# A nanobody against a DUF5615 family PIN-like protein

A tryptophan on one of the target's helices is the landmark of this site, which also takes in a short strand and a second helix. The target is a DUF5615 family PIN-like protein from Synechococcales, possibly one domain of it, and the binder is a 120-residue nanobody. All structures and binding outcomes here are computed, not measured.

Target sequence: MHVGLAGAKDAAVFAHALARDQIVVTVNVGDFIRLAATIEVHPGVIALREAGLSAEQQWLRVQSACQLIQQRKDTDLINRVLEIQSEAVDVWHEIPAS

Starting binder: QVQLQESGGGLVQPGGSLRLSCTASESISSLIFIGWYRQISGKERELVARIWIRNGNIDYSDSVKGRFTITRDNTKNTVYLQMNSLKRGDTAVYYCNAMDLPGFLLNQIWGQGTQVTVSS

Co-folded model of the target and the binder:
Amino acid sequence: MHVGLAGAKDAAVFAHALARDQIVVTVNVGDFIRLAATIEVHPGVIALREAGLSAEQQWLRVQSACQLIQQRKDTDLINRVLEIQSEAVDVWHEIPAS
Amino acid sequence: QVQLQESGGGLVQPGGSLRLSCTASESISSLIFIGWYRQISGKERELVARIWIRNGNIDYSDSVKGRFTITRDNTKNTVYLQMNSLKRGDTAVYYCNAMDLPGFLLNQIWGQGTQVTVSS
Repeated sequence: MHVGLAGAKDAAVFAHALARDQIVVTVNVGDFIRLAATIEVHPGVIALREAGLSAEQQWLRVQSACQLIQQRKDTDLINRVLEIQSEAVDVWHEIPAS
Repeated sequence: QVQLQESGGGLVQPGGSLRLSCTASESISSLIFIGWYRQISGKERELVARIWIRNGNIDYSDSVKGRFTITRDNTKNTVYLQMNSLKRGDTAVYYCNAMDLPGFLLNQIWGQGTQVTVSS
């Protein structure tokens, strides 16, 4: 499995996710943060910052992100970007800010 | 799209046991997690047990620890919930629940549910 797409494709992926109320997983952190900032309400983004991850490593990072989300009382990610910076470092952004 | 089918629900006396099954239409080895939620009448769905597929870690709610056991059989694409020492408070609709990642989009999946009734 791989995550991340070319820039113009990123906007199309995000639009598709918005229509289906689905969280996007991406390695193209900057572009998706910018896209999320232009949308009044979106279902959320999980962004993997680390470069050079194998497919298995990406899966482990996504699993860790899902565990973090599932620990919340509200298990959605509306208007948030969950940035996974490393195996042990995660950053939560409210984008756009309320 | 992965589909989930529950079976094994029914009527049982307090102190009794039941085993629920959830069969996936595709391989469970590719899921992020799979497990069970339940809905007690008048309440929101709550976690019962969940297996995180890649690392094998299992979550149990405190209310079922020591009484319920979740297991999996990857060759049958099935997870089981063994429920022992059942109490009247375990009466609920039990739902199989999973998460997968088709095409970089998280996809949460629910079965249709199976009724468990604990009554004398």

Numbering runs sequentially along each chain, with no antibody scheme. Initially, the binder's CDR1 and CDR2 lie on the helix running from target Trp59 to Gln70, while CDR3 hydrogen-bonds to the strand backbone at target Ile23 and Val25. Each candidate is made from and compared with the parent, the best design so far.

## The two helices and the strand

I32F with L105Y may render the binder more potent than the starting design. Binder Phe32 keeps target Trp59 and Gln63 and trades Cys66 for Val62. Binder Tyr105 retains the leucine's contacts with target Ala17, Gln22 and Val24, and also reaches Val13 and His16. Both rings plausibly cover more surface, though their contributions cannot be separated. This candidate becomes the parent.

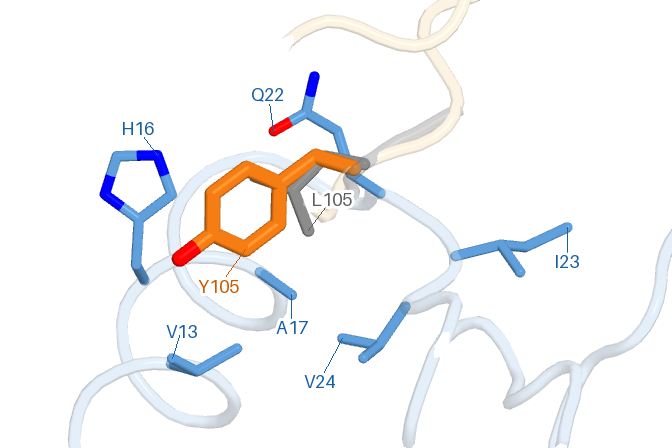
L105Y beside target Val13, His16, Ala17 and Gln22, with the old side chain gray, the new one orange and target residues blue. These views use one predicted model apiece and draw its polar contacts as dashes; only those that persist from model to model count as bonds in the text.

The CDR2 mutations R50N and W52Y weaken predicted binding. Binder Asn50 keeps the arginine's hydrogen bond to target Gln70 but not its packing. Binder Tyr52 still lies on target Gln63 and Gln67, but loses Cys66 and hydrogen-bonds to Gln70 where the tryptophan packed. The smaller ring may cover the helix less well, and the parent stays.

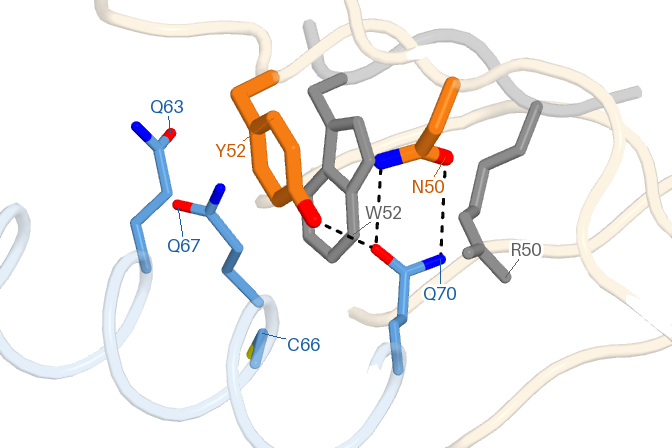
W52Y and R50N near target Gln63, Cys66, Gln67 and Gln70.

Engineered into the parent, F32I and Y105I loosen modelled binding. Binder Ile32 recovers its original contacts, while Ile105 touches only target Gln22. A short, branched side chain apparently cannot reach the helix bearing target Val13 and His16. Both aromatics are retained.

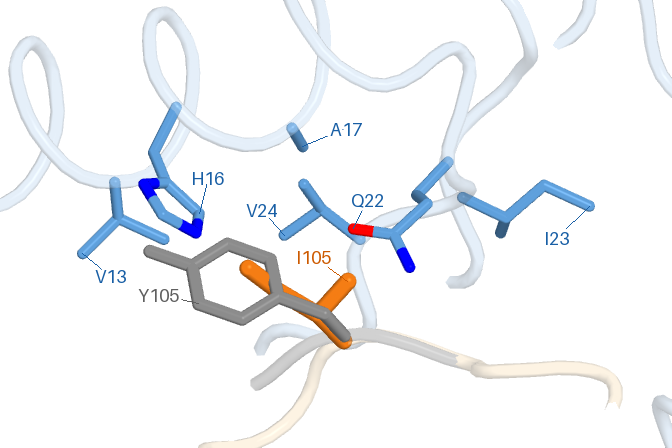
Y105I near target Val13, His16, Ala17 and Gln22.

Under S30V and L106S, predicted affinity falls sharply, and the model cannot place the binder reliably. Binder Ser30 only grazes target Trp59 in the parent, whereas Leu106 bonds to the backbone of target Ile23 and packs against Ile23, Val25 and Cys66. Losing this hydrophobic link between strand and helix is the likelier cause.

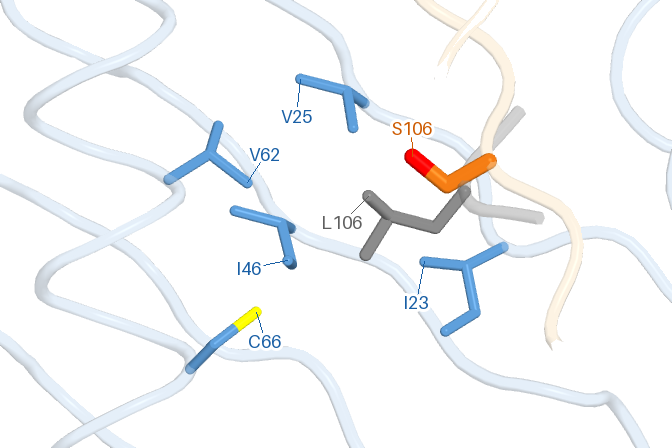
L106S near target Ile23, Val25 and Cys66.

N55T with L106N may leave the binder far less potent, again without a trustworthy pose. Binder Asn55 only brushes target Gln63 and Gln67, so suspicion falls on position 106. Asparagine is close to leucine in size, but its amide is a poor match for a nonpolar patch.

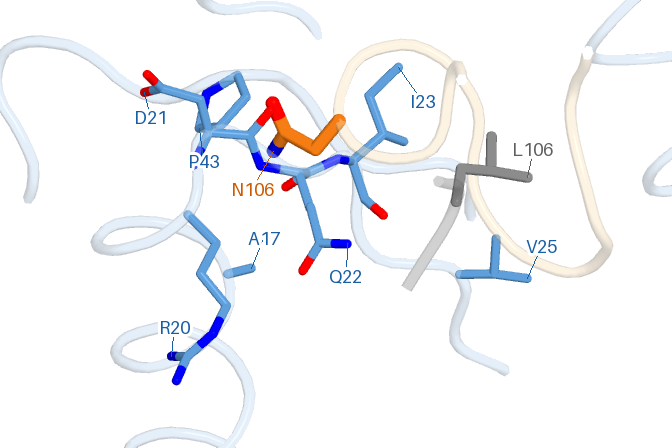
L106N near target Gln22, Ile23 and Val25, with the variant laid onto the parent's pose.

The CDR2 and CDR3 pair W52Y and Y105D greatly weakens predicted binding, and no dependable complex emerges. W52Y still allowed a pose alongside R50N, which points toward binder Asp105. It puts a short, charged group where a ring covered target Val13, His16 and Ala17.

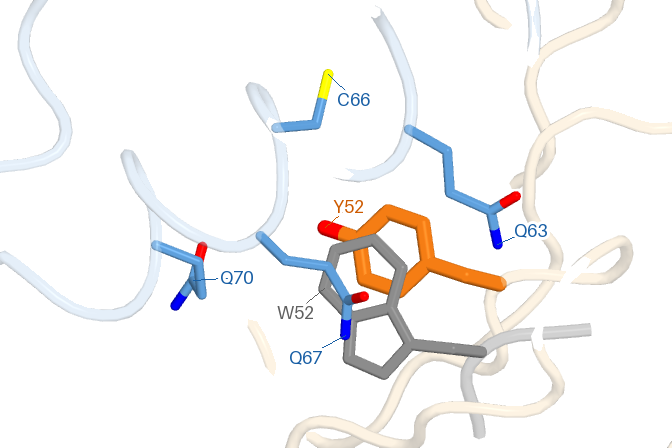
W52Y near target Gln63, Cys66, Gln67 and Gln70.

## CDR2 and the glutamine-rich face

Introduced together, R50A and W52H loosen modelled binding considerably. Binder Ala50 loses the hydrogen bond to target Gln70. Binder His52 packs only on target Gln67, giving up Gln63, Cys66 and Gln70. Although polar, this face seems to favor a broad ring lying across it.

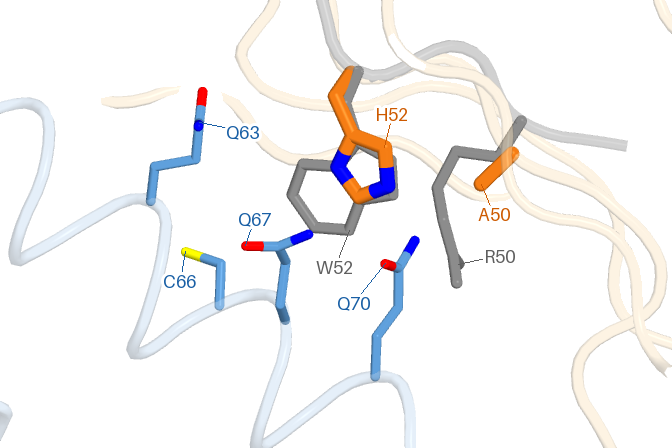
W52H and R50A near target Gln63, Cys66, Gln67 and Gln70.

With R50L and W52Q, computed affinity drops steeply. Binder Leu50 has no polar group to offer target Gln70 and makes no lasting contact. Binder Gln52 hydrogen-bonds to target Gln67, which apparently does not make up for the lost packing.

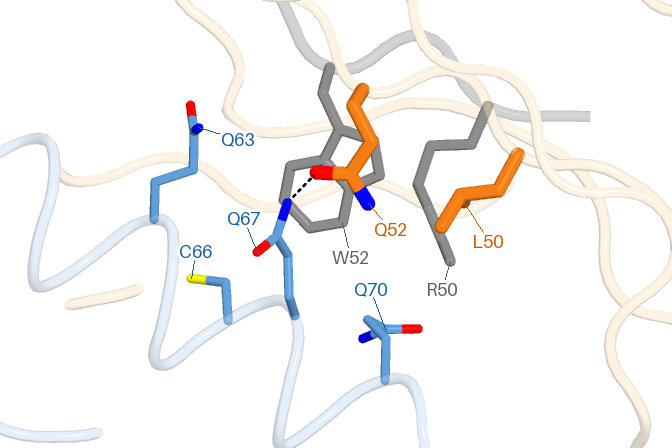
W52Q and R50L near target Gln63, Cys66, Gln67 and Gln70.

F33W with R54A may make the binder much less potent, and its placement becomes uncertain. Alanine removes binder Arg54's salt bridge to target Glu56 and its packing on Trp59. Binder Phe33 has no persistent target contact in the parent, but a tryptophan there could crowd its neighbors. Either mutation could be responsible.

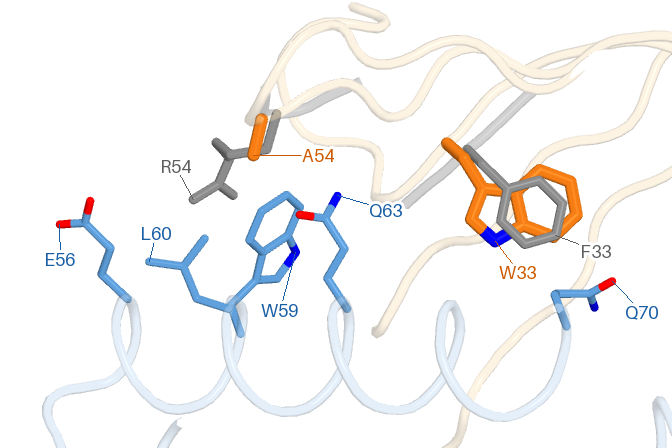
R54A and F33W near target Glu56, Trp59, Gln63 and Gln70.

The CDR2 and CDR3 mutations R50N and F104V strengthen predicted binding, giving a new parent. Binder Asn50 holds the hydrogen bond to target Gln70, and Val104 keeps the backbone bond to target Val25 while losing Val13. Valine's preference for strands may help, as may new packing of binder Phe32 and Phe33 on target Cys66. The result suggests that W52Y was the liability in the earlier R50N candidate.

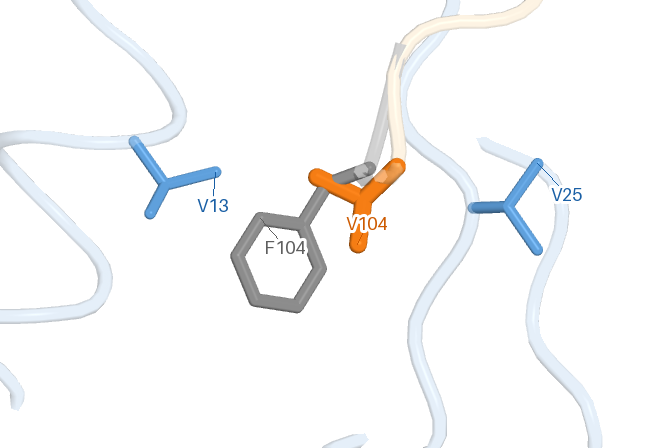
F104V near target Val13 and Val25.

## CDR3 along the strand

Built into this parent, Y105H and N107I loosen modelled binding markedly. Binder His105 trades packing on target Val13 for a hydrogen bond to its backbone. Binder Ile107 touches target Gln22 but cannot hydrogen-bond to it as asparagine did. Binder Phe33 and Trp52 also leave target Gln70, so the effect may extend across the interface.

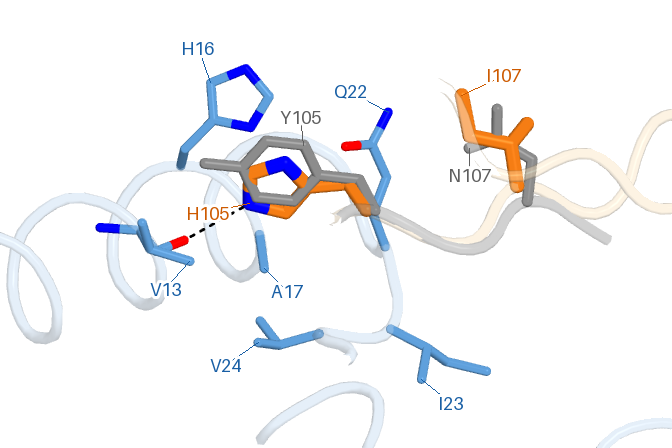
Y105H and N107I near target Val13, His16, Ala17 and Gln22.

Under N55D and Y105D, expected affinity plunges and the pose is unresolved. Binder Asn55 hardly meets target Gln63, while Tyr105 covers target Val13, His16, Ala17 and Gln22. Both Asp105 candidates lose their pose, suggesting that this surface suits a carboxylate poorly.

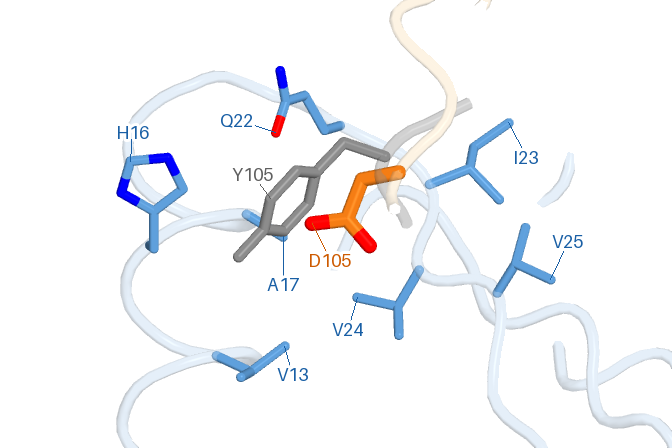
Y105D near target Val13, His16, Ala17 and Gln22.

V104P with L106G may render the binder far less potent. Both backbone bonds to the strand survive, and binder Pro104 picks up target Val13. Binder Gly106, however, has no side chain to pack on target Ile23 and Cys66. As with serine and asparagine, the missing hydrophobic bulk is a likely cost, though the proline may contribute.

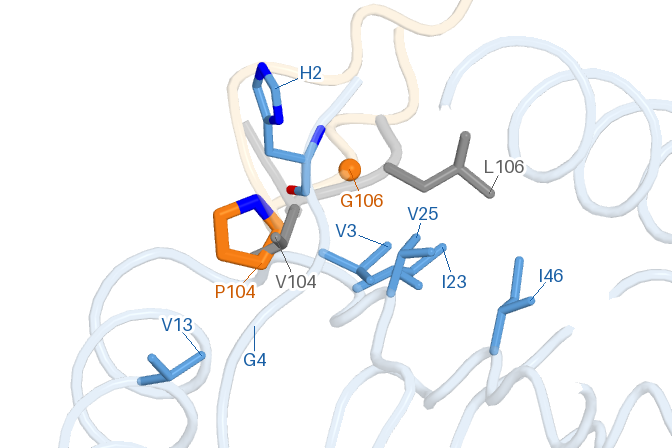
V104P and L106G near target Val13, Ile23 and Val25.

## The helix around target Trp59

The CDR1 mutations L31Y and F32R substantially weaken predicted binding, and the pose shifts. Binder Tyr31 loses the leucine's faint contact with target Trp59. Binder Arg32 keeps Trp59 but abandons target Val62, Gln63 and Cys66, probably because a charge fits badly on this largely nonpolar patch.

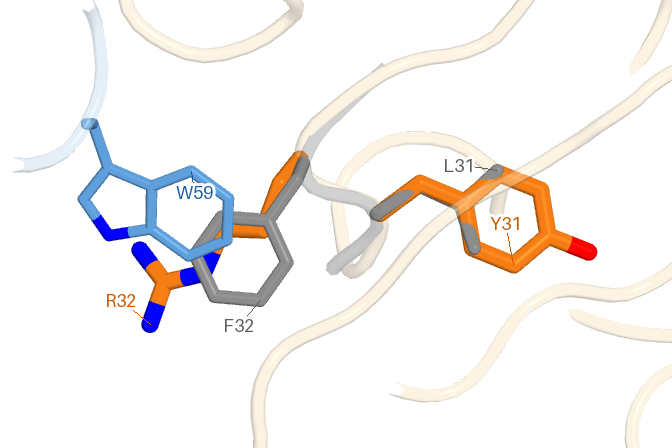
F32R and L31Y near target Trp59, with the old binder laid onto the new pose.

Added to the parent, F33L and N107S tighten modelled binding, and both are carried forward. Binder Ser107 preserves the hydrogen bond to target Gln22, while Leu33 only skims target Cys66 and Gln70, where phenylalanine packed. Binder Tyr37 and Leu47 now reach target Gln70, and Trp52 trades it for target Trp59. The smaller residue may let its neighbors settle, but the contacts do not clearly explain the gain.

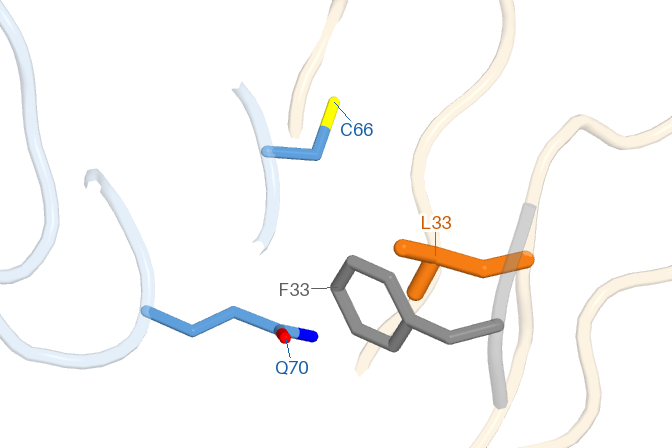
F33L near target Cys66 and Gln70.

With W52M and R54K, computed affinity declines steeply. Binder Met52 keeps target Trp59 and Gln63 and gains Leu60, but loses Cys66 and Gln67. Binder Lys54 still lies on target Trp59, yet forms no salt bridge with Glu56. Positive charge alone seems insufficient, perhaps because arginine's reach and shape matter.

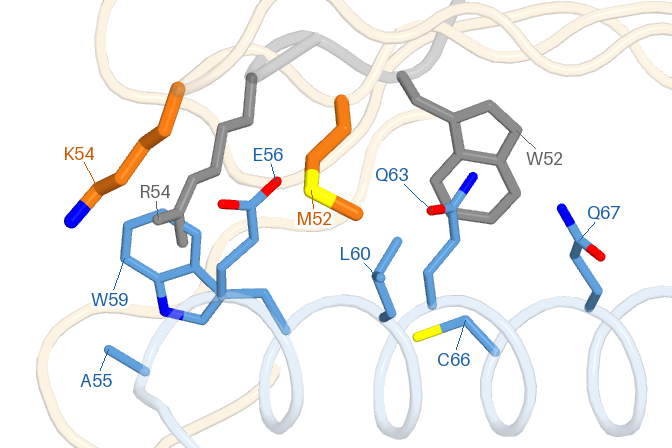
W52M and R54K near target Glu56, Trp59, Gln63 and Gln67.

R54G with L101N may leave the binder much less potent. Binder Gly54 loses the salt bridge to target Glu56 and most of the packing on Trp59. Position 101 makes only marginal contact before and after, so losing the arginine is the more likely cause.

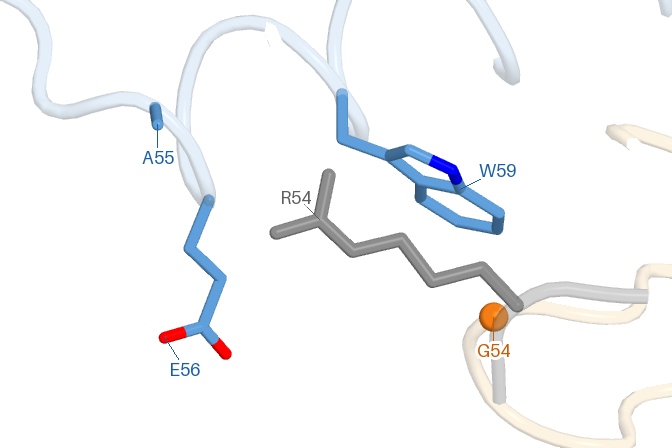
R54G near target Ala55, Glu56 and Trp59.

## The whole interface

The best design is the candidate that adds F33L and N107S to I32F, L105Y, R50N and F104V. It is predicted to bind far better than the starting nanobody, with a confidently modelled interface.

Final binder: QVQLQESGGGLVQPGGSLRLSCTASESISSLFLIGWYRQISGKERELVANIWIRNGNIDYSDSVKGRFTITRDNTKNTVYLQMNSLKRGDTAVYYCNAMDLPGVYLSQIWGQGTQVTVSS

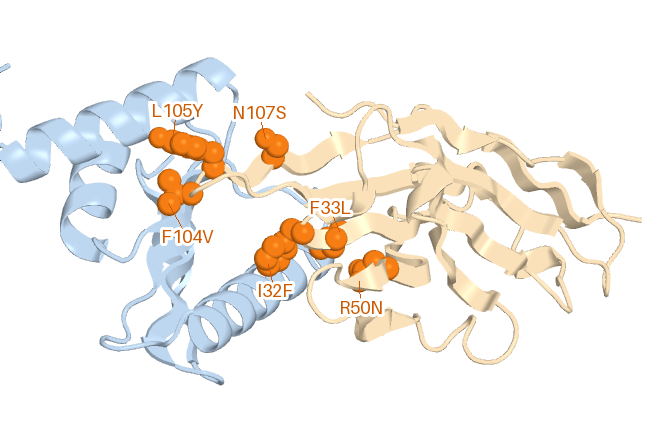
The final complex, with the target pale blue, the binder pale orange and side chains that differ from the start as orange spheres.

Because every candidate pairs two mutations, single-position preferences are inferences. On the long helix, the predictions favor phenylalanine at binder position 32 against target Trp59, Val62, Gln63 and Cys66, with tryptophan at 52 alongside. Position 54 suits arginine, which spans target Glu56 and Trp59, and position 50 suits a hydrogen-bond partner for target Gln70.

Along the strand, they favor backbone bonds from binder positions 104 and 106 to target Val25 and Ile23, with leucine kept at 106. Tyrosine at 105 covers target Val13, His16, Ala17 and Gln22, and a small polar residue at 107 hydrogen-bonds to Gln22. Binder positions 33 and 104 can do without aromatic rings. The predictions argue against charge at 32 or 105, small or polar residues at 106, and replacing Trp52 or Arg54, even with chemically similar side chains.